User: An arginine sits beside hydrophobic side chains in a site on SocA, an antitoxin from Caulobacter vibrioides. What does this site want from a 65-residue minibinder?

Target: MPPLTQDPQSVDARAVANLLLDKAAALDIPISNLALQKLLYFAHGRFLVDKGRPLVNGFFEAWKFGPVHPVVYRCFSANGPKYIINRAIKKDILSGLHIIVSPPRDQDIHEGIERVLLTMGRMSASQLVAVSHASGGPWDVIANGPGTNLGLGLRICDKVIKDRFRFQKVSVSVPPGLGDTLEEAPPS

Starting binder: MKLSPKIFKGWSKKQLKQWAKDFEKFAKAFKKNKKKHPGYFDEYYLDMFKGMQELYKALLKLIKQ

Computed backbone of the complex, before any changes:
């Protein structure tokens, strides 16, 4: 049975990440890996609410500094806290060469990414983390549902993101990473 | 809501002032972008920026005590 309706490029998280980086560069918005993860998460949550479907394939996880897409994280982890200047690549099966993962052409995805960049793209990584930690929001209920930080490393499924994104409220809790610059570290 | 100083452990007055100013700027920038890009309206972002601004202003007031 053939696959019926899938367009891997329209939902490939690496392709969407490359699109975000391309659009950010065109807007002169520098993006670290930490900021990339938060911006993708916010774009994904708005897309679930607005379009009823996921922006990216795979899963977000509840890390100490907010939601992270582990596949995308690994593509850019060599940058550390520095601004990303590279793009996600893959090994082409036919040629054996490494090629850049092509950005999606889907216009809804383009608009969703532009929207998140225009509204949140100039926030610092720390500020993006603080917003992602909103009380009762998707990260908070997964990471802190069992008790303070006891859910770190668990998946934040799309249903939780969709259900809690629209009604997200500002948290009075202390945001993590109180320094001038945050560095993301994966849970062990 | 009653906020306590323990919530702000590790925060400085300078950081709280800067974050309150930043979220005010983000709210203003959103309004400008909404005018330039009418199809991008989303009250979620405006409510979020104003809520964060009010939070950090309230925290700053508590630390002054």

Expert: Comparing edits with the running best offers clues. All structures and binding effects here are inferred by computation, not observed.

User: The first candidate edits the binder with W11M, Y40L and E43D. In the loops, W11 touches target P175, while Y40 hydrogen-bonds to target E114 and meets R115 and L118. Binder E43 has no steady partner. Is this variant worse at binding than the start?

Expert: No, it is predicted to be slightly better and becomes the running best. M11 meets target V174, L40's backbone hydrogen-bonds to target R115, and D43 stays free. No single edit can take the credit.

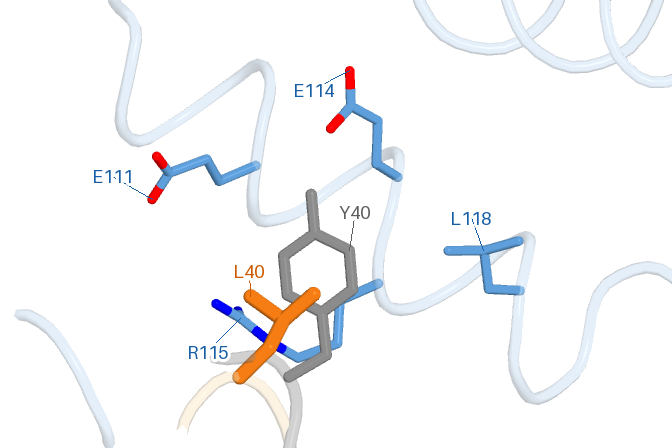
Y40L near target E111, E114, R115 and L118, with the old side chain gray, the new orange and target residues blue. In every panel, a dashed line is a polar contact in that particular model; the discussion ignores those that don't recur across predictions.

User: Characterise M48F with L55M, in helix 2. M48 rests against target M120 and V131; L55 grazes target V170, S171 and V172.

Expert: Predicted binding is impaired. F48 meets target T119, M120 and F167, and M55 target V172. The ring may be too bulky: the binder shifts and its D42 loses a salt bridge to target R46.

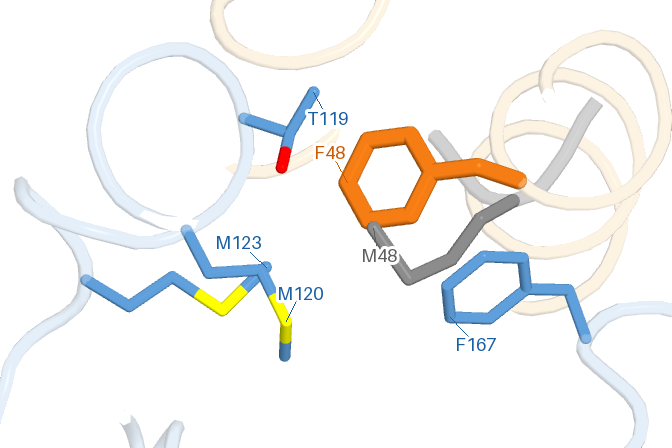
M48F near target T119, M120, M123 and F167, with the old binder overlaid on the new pose.

User: Is K13R with F26W an upgrade? In helix 1, K13 has no lasting contact, and F26 touches target M123 and Q127.

Expert: No, more of a predicted sidegrade, so neither is kept. R13 stays free and W26 keeps the same partners, suggesting the larger ring adds little.

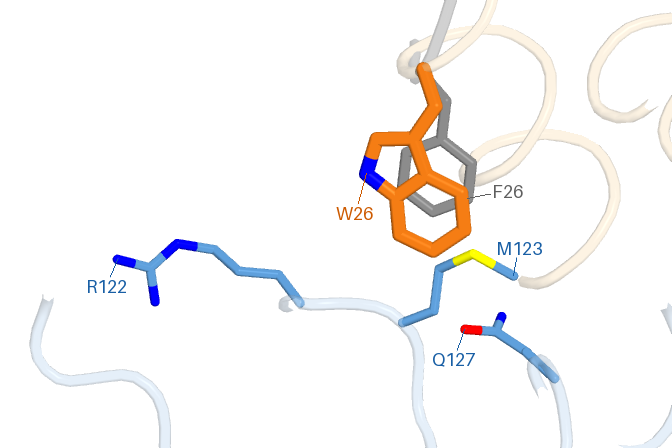
F26W near target R122, M123 and Q127.

User: D42W and Y44M replace the loop aspartate paired with target R46 and the helix 2 tyrosine against target R46 and F165. Is this variant worse?

Expert: Yes, it is predicted to be far worse, with no reliable placement of the binder. Removing two partners of that arginine together may be the cause.

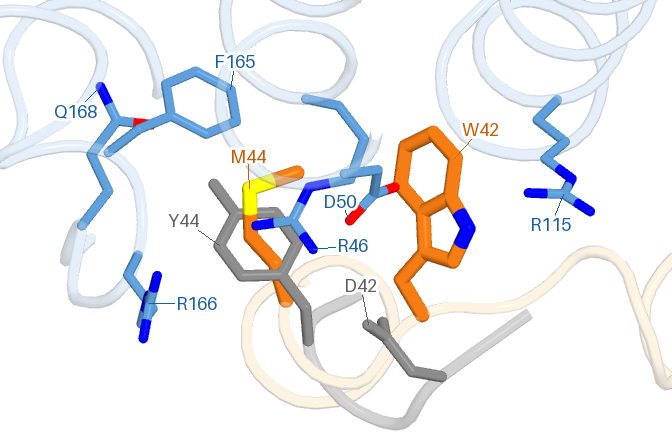
Y44M and D42W near target R46, D50, R115, F165, R166 and Q168.

User: Characterise W19F with Y44D. W19, in helix 1, lies against target S126, Q127 and A130; Y44 touches target R46 and hydrogen-bonds to F165's backbone.

Expert: Predicted binding is greatly improved, and both carry forward. F19 keeps target S126 and Q127, adding a backbone hydrogen bond to the latter, while D44 forms a salt bridge with target R46. Binder A29 and H37 now reach target R122 and L118, so a shift in pose may matter more than either side chain.

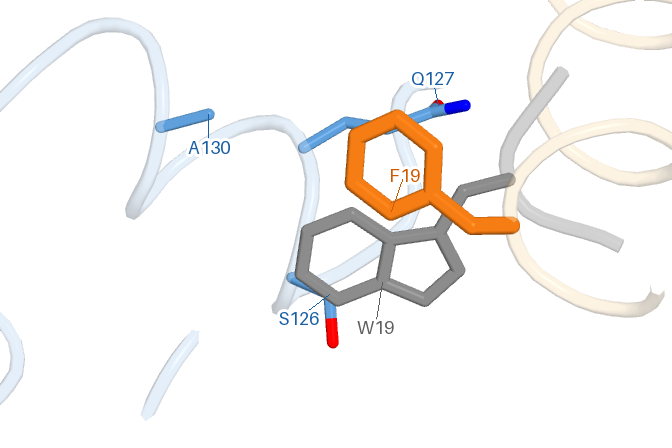
W19F near target S126, Q127 and A130, with the old binder overlaid on the new pose.

User: Is D22L with G51V an upgrade? D22, in helix 1, touches target S124; G51, in helix 2, skims target V170.

Expert: No, a large predicted downgrade. L22 still touches S124 and V51 meets target K169, but binder M52 loses target V131 as the pose moves. Leucine may suit the polar serine poorly, or branched valine may crowd the interface.

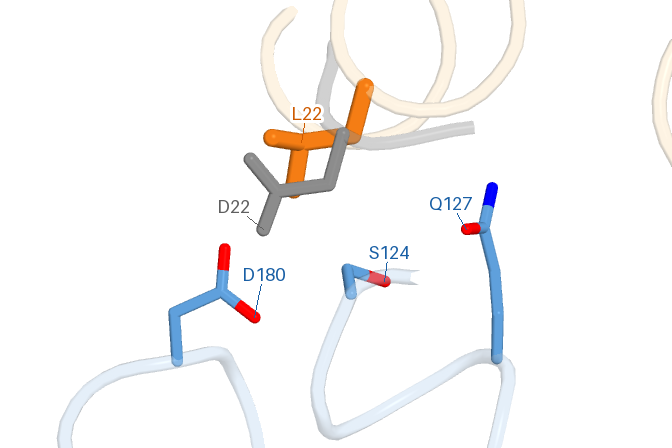
D22L near target S124, Q127 and D180.

User: L3F alters a loop residue that brushes target V170 and S171. Is it worse than the running best?

Expert: No, it is modelled as equivalent and is not kept. F3 reaches target V172, apparently trading one peripheral contact for another.

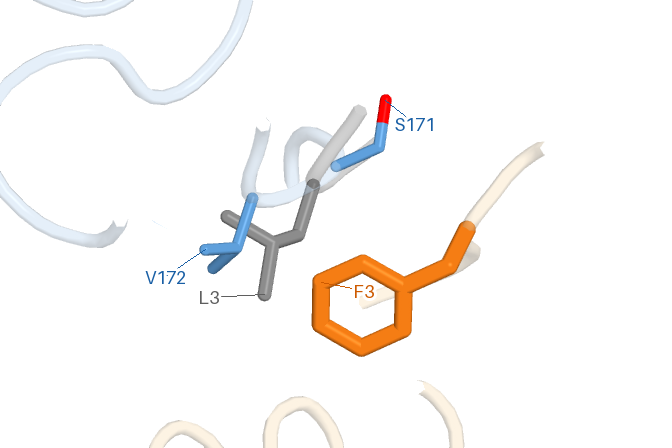
L3F near target S171 and V172, with the old binder overlaid on the new pose.

User: Characterise D44Y, which replaces the aspartate paired with target R46.

Expert: Predicted binding is improved, and tyrosine stays. Y44 lies against target R46, F165 and F167. Its ring probably serves both the arginine and the aromatic patch, whereas aspartate's charge suits only the arginine.

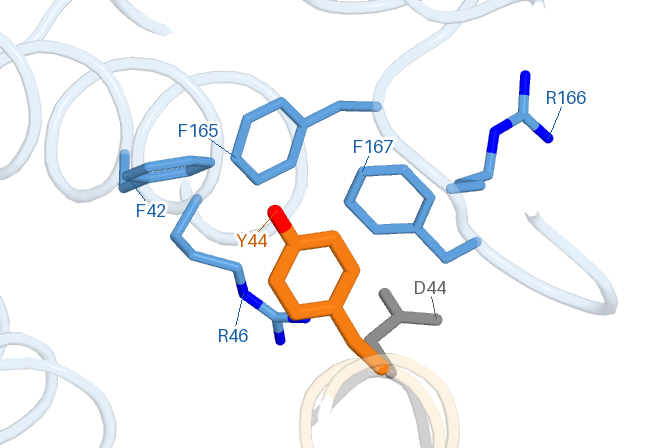
D44Y near target F42, R46, F165, R166 and F167.

User: Is F19W with G51A an upgrade? F19 touches target S126 and Q127, and G51 now lacks a steady partner.

Expert: Yes, a predicted upgrade, and both are kept. W19 hydrogen-bonds to target S126, A51 grazes target V170, and binder M1 gains a backbone hydrogen bond with target R166. Only G51A separates this sequence from the first candidate, which points to alanine, perhaps because it steadies helix 2.

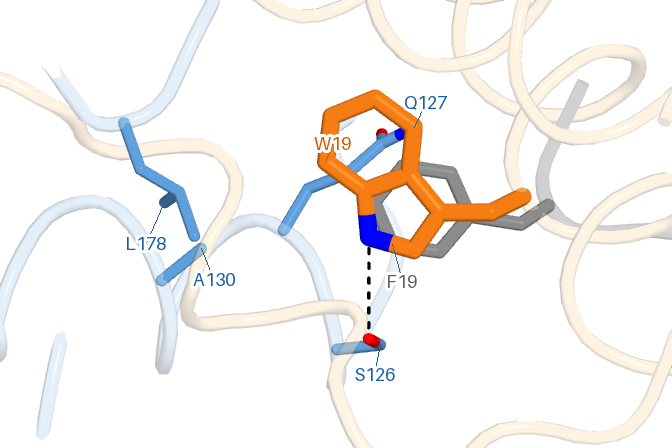
F19W near target S126, Q127, A130 and L178.

User: Next come M1H and F26W. Terminal M1 nestles among target A134, G137 and F165 to F167, pairing backbones with R166 and Q168. F26 touches target R122 and M123. Is this variant worse?

Expert: No, it is computed to be equivalent, and neither is kept. H1 has no steady contact, while W26 adds a hydrogen bond to target T119's backbone. New contacts from binder I7 and M11 may help offset the loss.

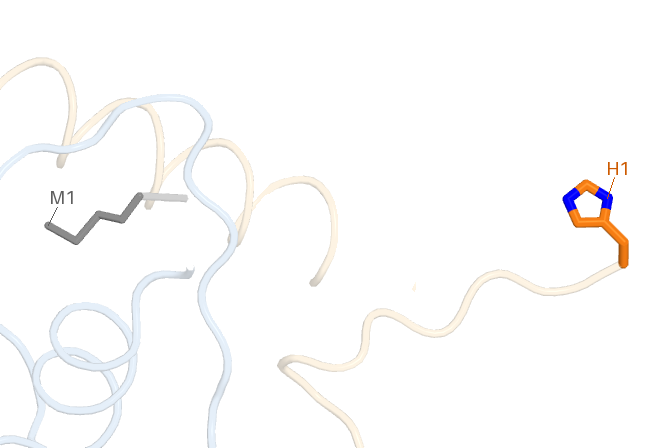
M1H, with the old binder overlaid on the new pose and no target residue close enough to draw.

User: Characterise L40Y with A51G. L40 holds target R115, and A51 lightly touches target V170.

Expert: Predicted binding is greatly impaired. Y40 adds target E111 and a hydrogen bond to E114, but G51 has no partner and binder M1 slips from target A134 and G137. Glycine may loosen the helix, though tyrosine could share the blame.

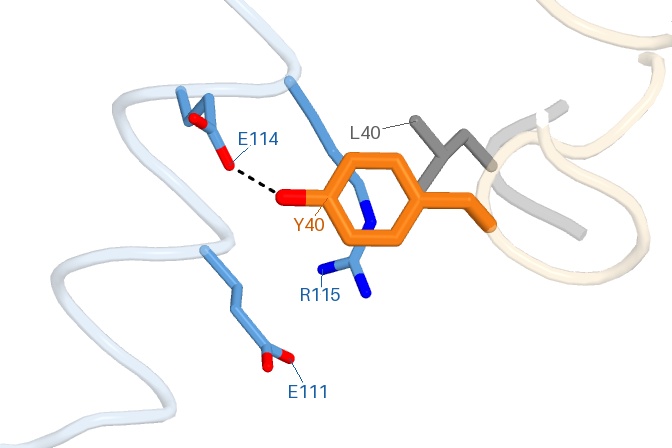
L40Y near target E111, E114 and R115, with the old binder overlaid on the new pose.

User: Is M1W with F26W an upgrade? M1 occupies the pocket by target A134 and F167; F26 meets target R122 and M123.

Expert: No, probably a downgrade in the predictions. W1 touches target V131 and A134, W26 bonds to target T119's backbone, and binder Y44 loses target R166 and F167. Poorer coverage of that target loop may explain it.

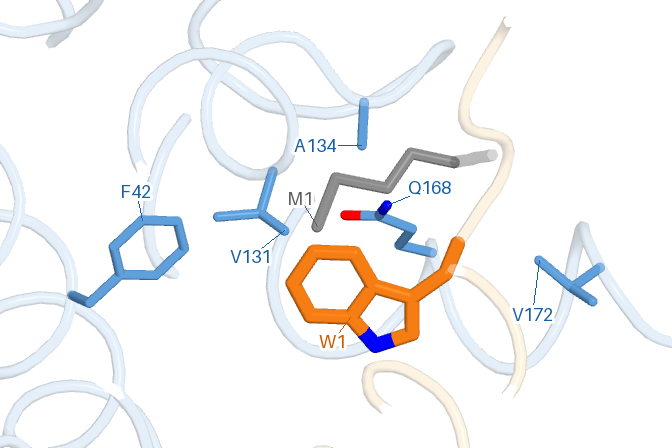
M1W near target F42, V131, A134, Q168 and V172, with the old binder overlaid on the new pose.

User: Y44D and Y45T replace neighboring helix 2 rings. Y44 covers target R46 and F165 to F167; Y45 touches target R46, R115, T119 and M120. Is this variant worse?

Expert: No, predicted binding is equivalent, so the tyrosines remain. D44 hydrogen-bonds to target F167's backbone and T45 to target R46. These bonds, with new contacts from the binder's opening loop, may compensate for the rings.

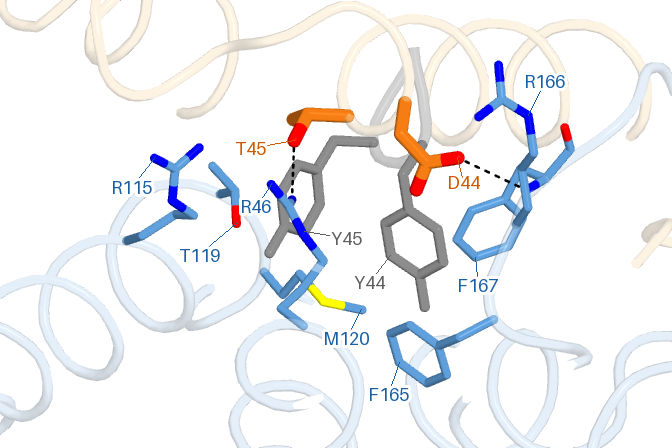
Y44D and Y45T near target R46, R115, T119, M120, F165, R166 and F167.

User: Characterise M1I, D22Q and M52L together. M1 sits by target F167, D22 by target S124, and M52, in helix 2, against target M123, Q127 and V131.

Expert: Predicted binding is greatly impaired, and no trustworthy pose emerges. Branched side chains may fit poorly where flexible methionines sit, but there are no contacts to identify a culprit.

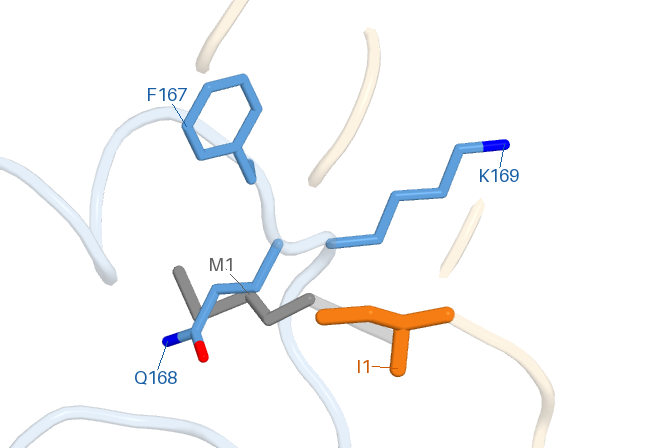
M1I near target F167, Q168 and K169, with the old binder overlaid on the new pose.

User: Is W19F with Y44D an upgrade on this running best? W19 hydrogen-bonds to target S126 and Q127; Y44 covers target R46 and F165 to F167.

Expert: No, a predicted downgrade. F19 lacks the S126 bond, D44 bonds to the backbone of target F167 and Q168, and binder M1 leaves its pocket. The same pair helps with glycine at binder position 51, so its effect seems to depend on the starting pose.

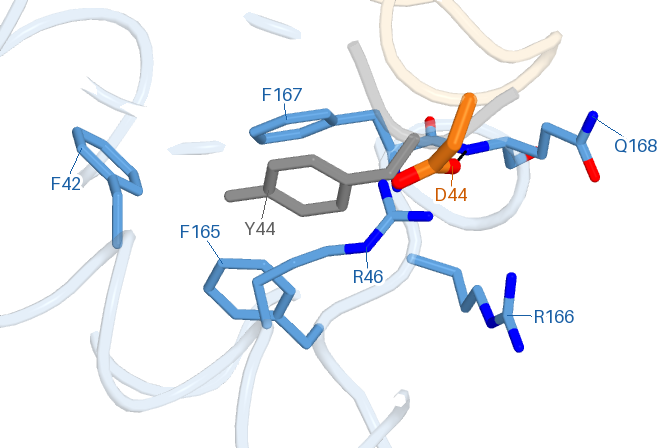
Y44D near target F42, R46, F165, R166, F167 and Q168.

User: K9E and A27S alter loop and helix 1 residues without steady target contacts. Is this variant worse?

Expert: No, it is predicted to be equivalent and is not kept. Neither new residue engages the target, which probably explains it.

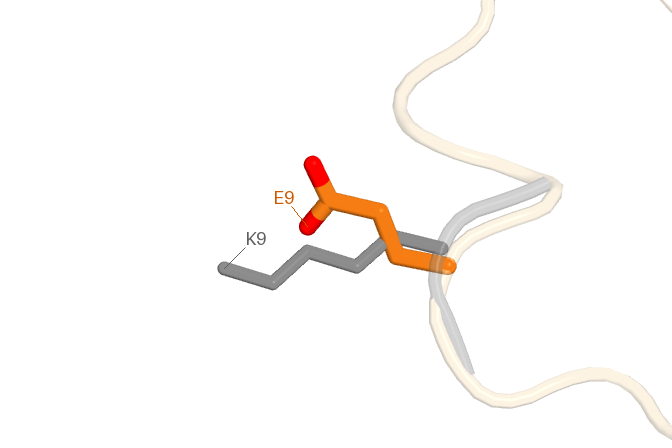
K9E, with the old binder overlaid on the new pose and no target residue close enough to draw.

User: Characterise D22E, lengthening the side chain against target S124.

Expert: Predicted binding is unchanged, so D22 stays. E22 hydrogen-bonds to S124, but binder W19 loses its bond to target S126, possibly cancelling the gain.

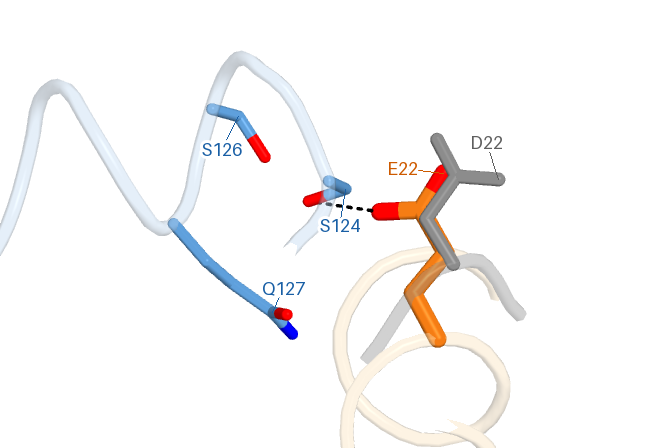
D22E near target S124, S126 and Q127.

User: Is Y44D alone an upgrade, replacing the ring against target R46 and F165 to F167?

Expert: No, a predicted downgrade. D44 pairs with R46, but binder M1 is displaced. A salt bridge apparently cannot replace the ring's broader packing.

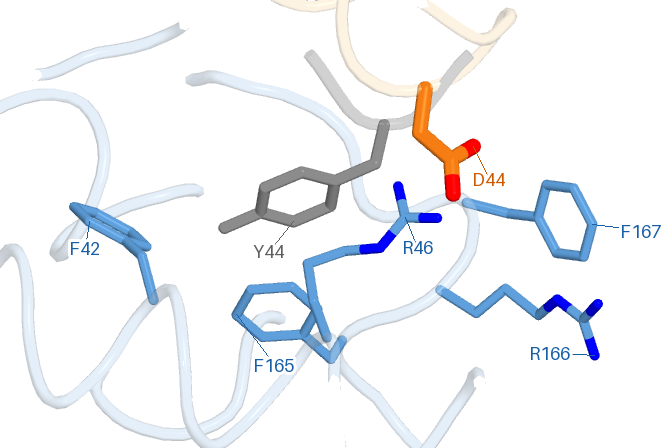
Y44D near target F42, R46, F165, R166 and F167.

User: M1W with Y44D changes two residues that both touch target F165 to F167. Is this variant worse?

Expert: No, it is modelled as equivalent and is not adopted. W1 fills the pocket, reaching target F42 and P138 and bonding to the backbone of R164 and R166. D44 engages target R46, F167 and Q168. Since Y44D alone fares worse, tryptophan appears to compensate here.

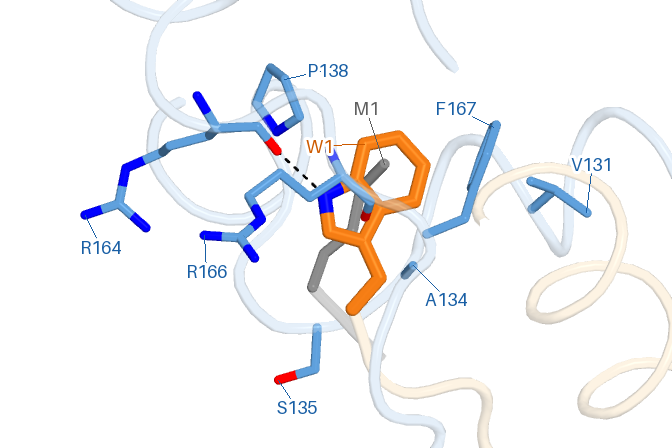
M1W near target V131, A134, S135, P138, R164, R166 and F167.

User: Which design is best overall?

Expert: The candidate made by F19W with G51A, predicted to bind far better than the start. Its net edits are W11M, Y40L, E43D and G51A.

Final binder: MKLSPKIFKGMSKKQLKQWAKDFEKFAKAFKKNKKKHPGLFDDYYLDMFKAMQELYKALLKLIKQ

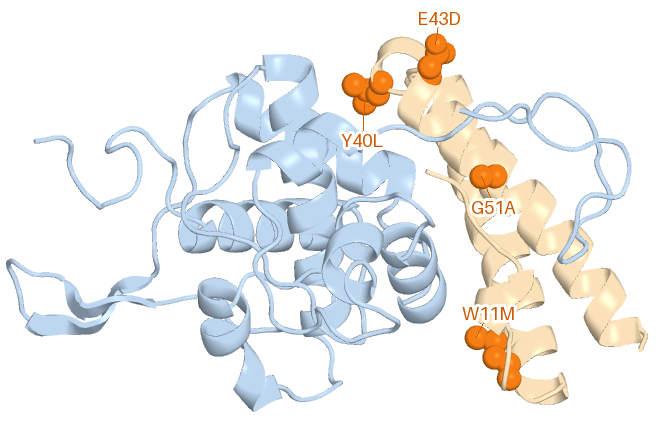
The final complex, with the target pale blue, the binder pale orange and side chains that differ from the start as orange spheres.

User: What does this target want from a binder?

Expert: The predictions favor flexible hydrophobic side chains, binder M48 and M52, over target M123 and V131. Around target R46 they favor an acidic D42 and an aromatic Y44, with Y45 alongside. Binder M1 fills the pocket by target A134 and F167, although alternatives can break even. In helix 1, aromatic W19 and F26 cover target S126, Q127, R122 and M123. Small, helix-forming alanine suits binder position 51.

They discourage aspartate at binder position 44 without compensation, and losing D42 and Y44 together. Combined edits also caution, less directly, against phenylalanine at 48, valine or glycine at 51, and branched replacements for M1 and M52.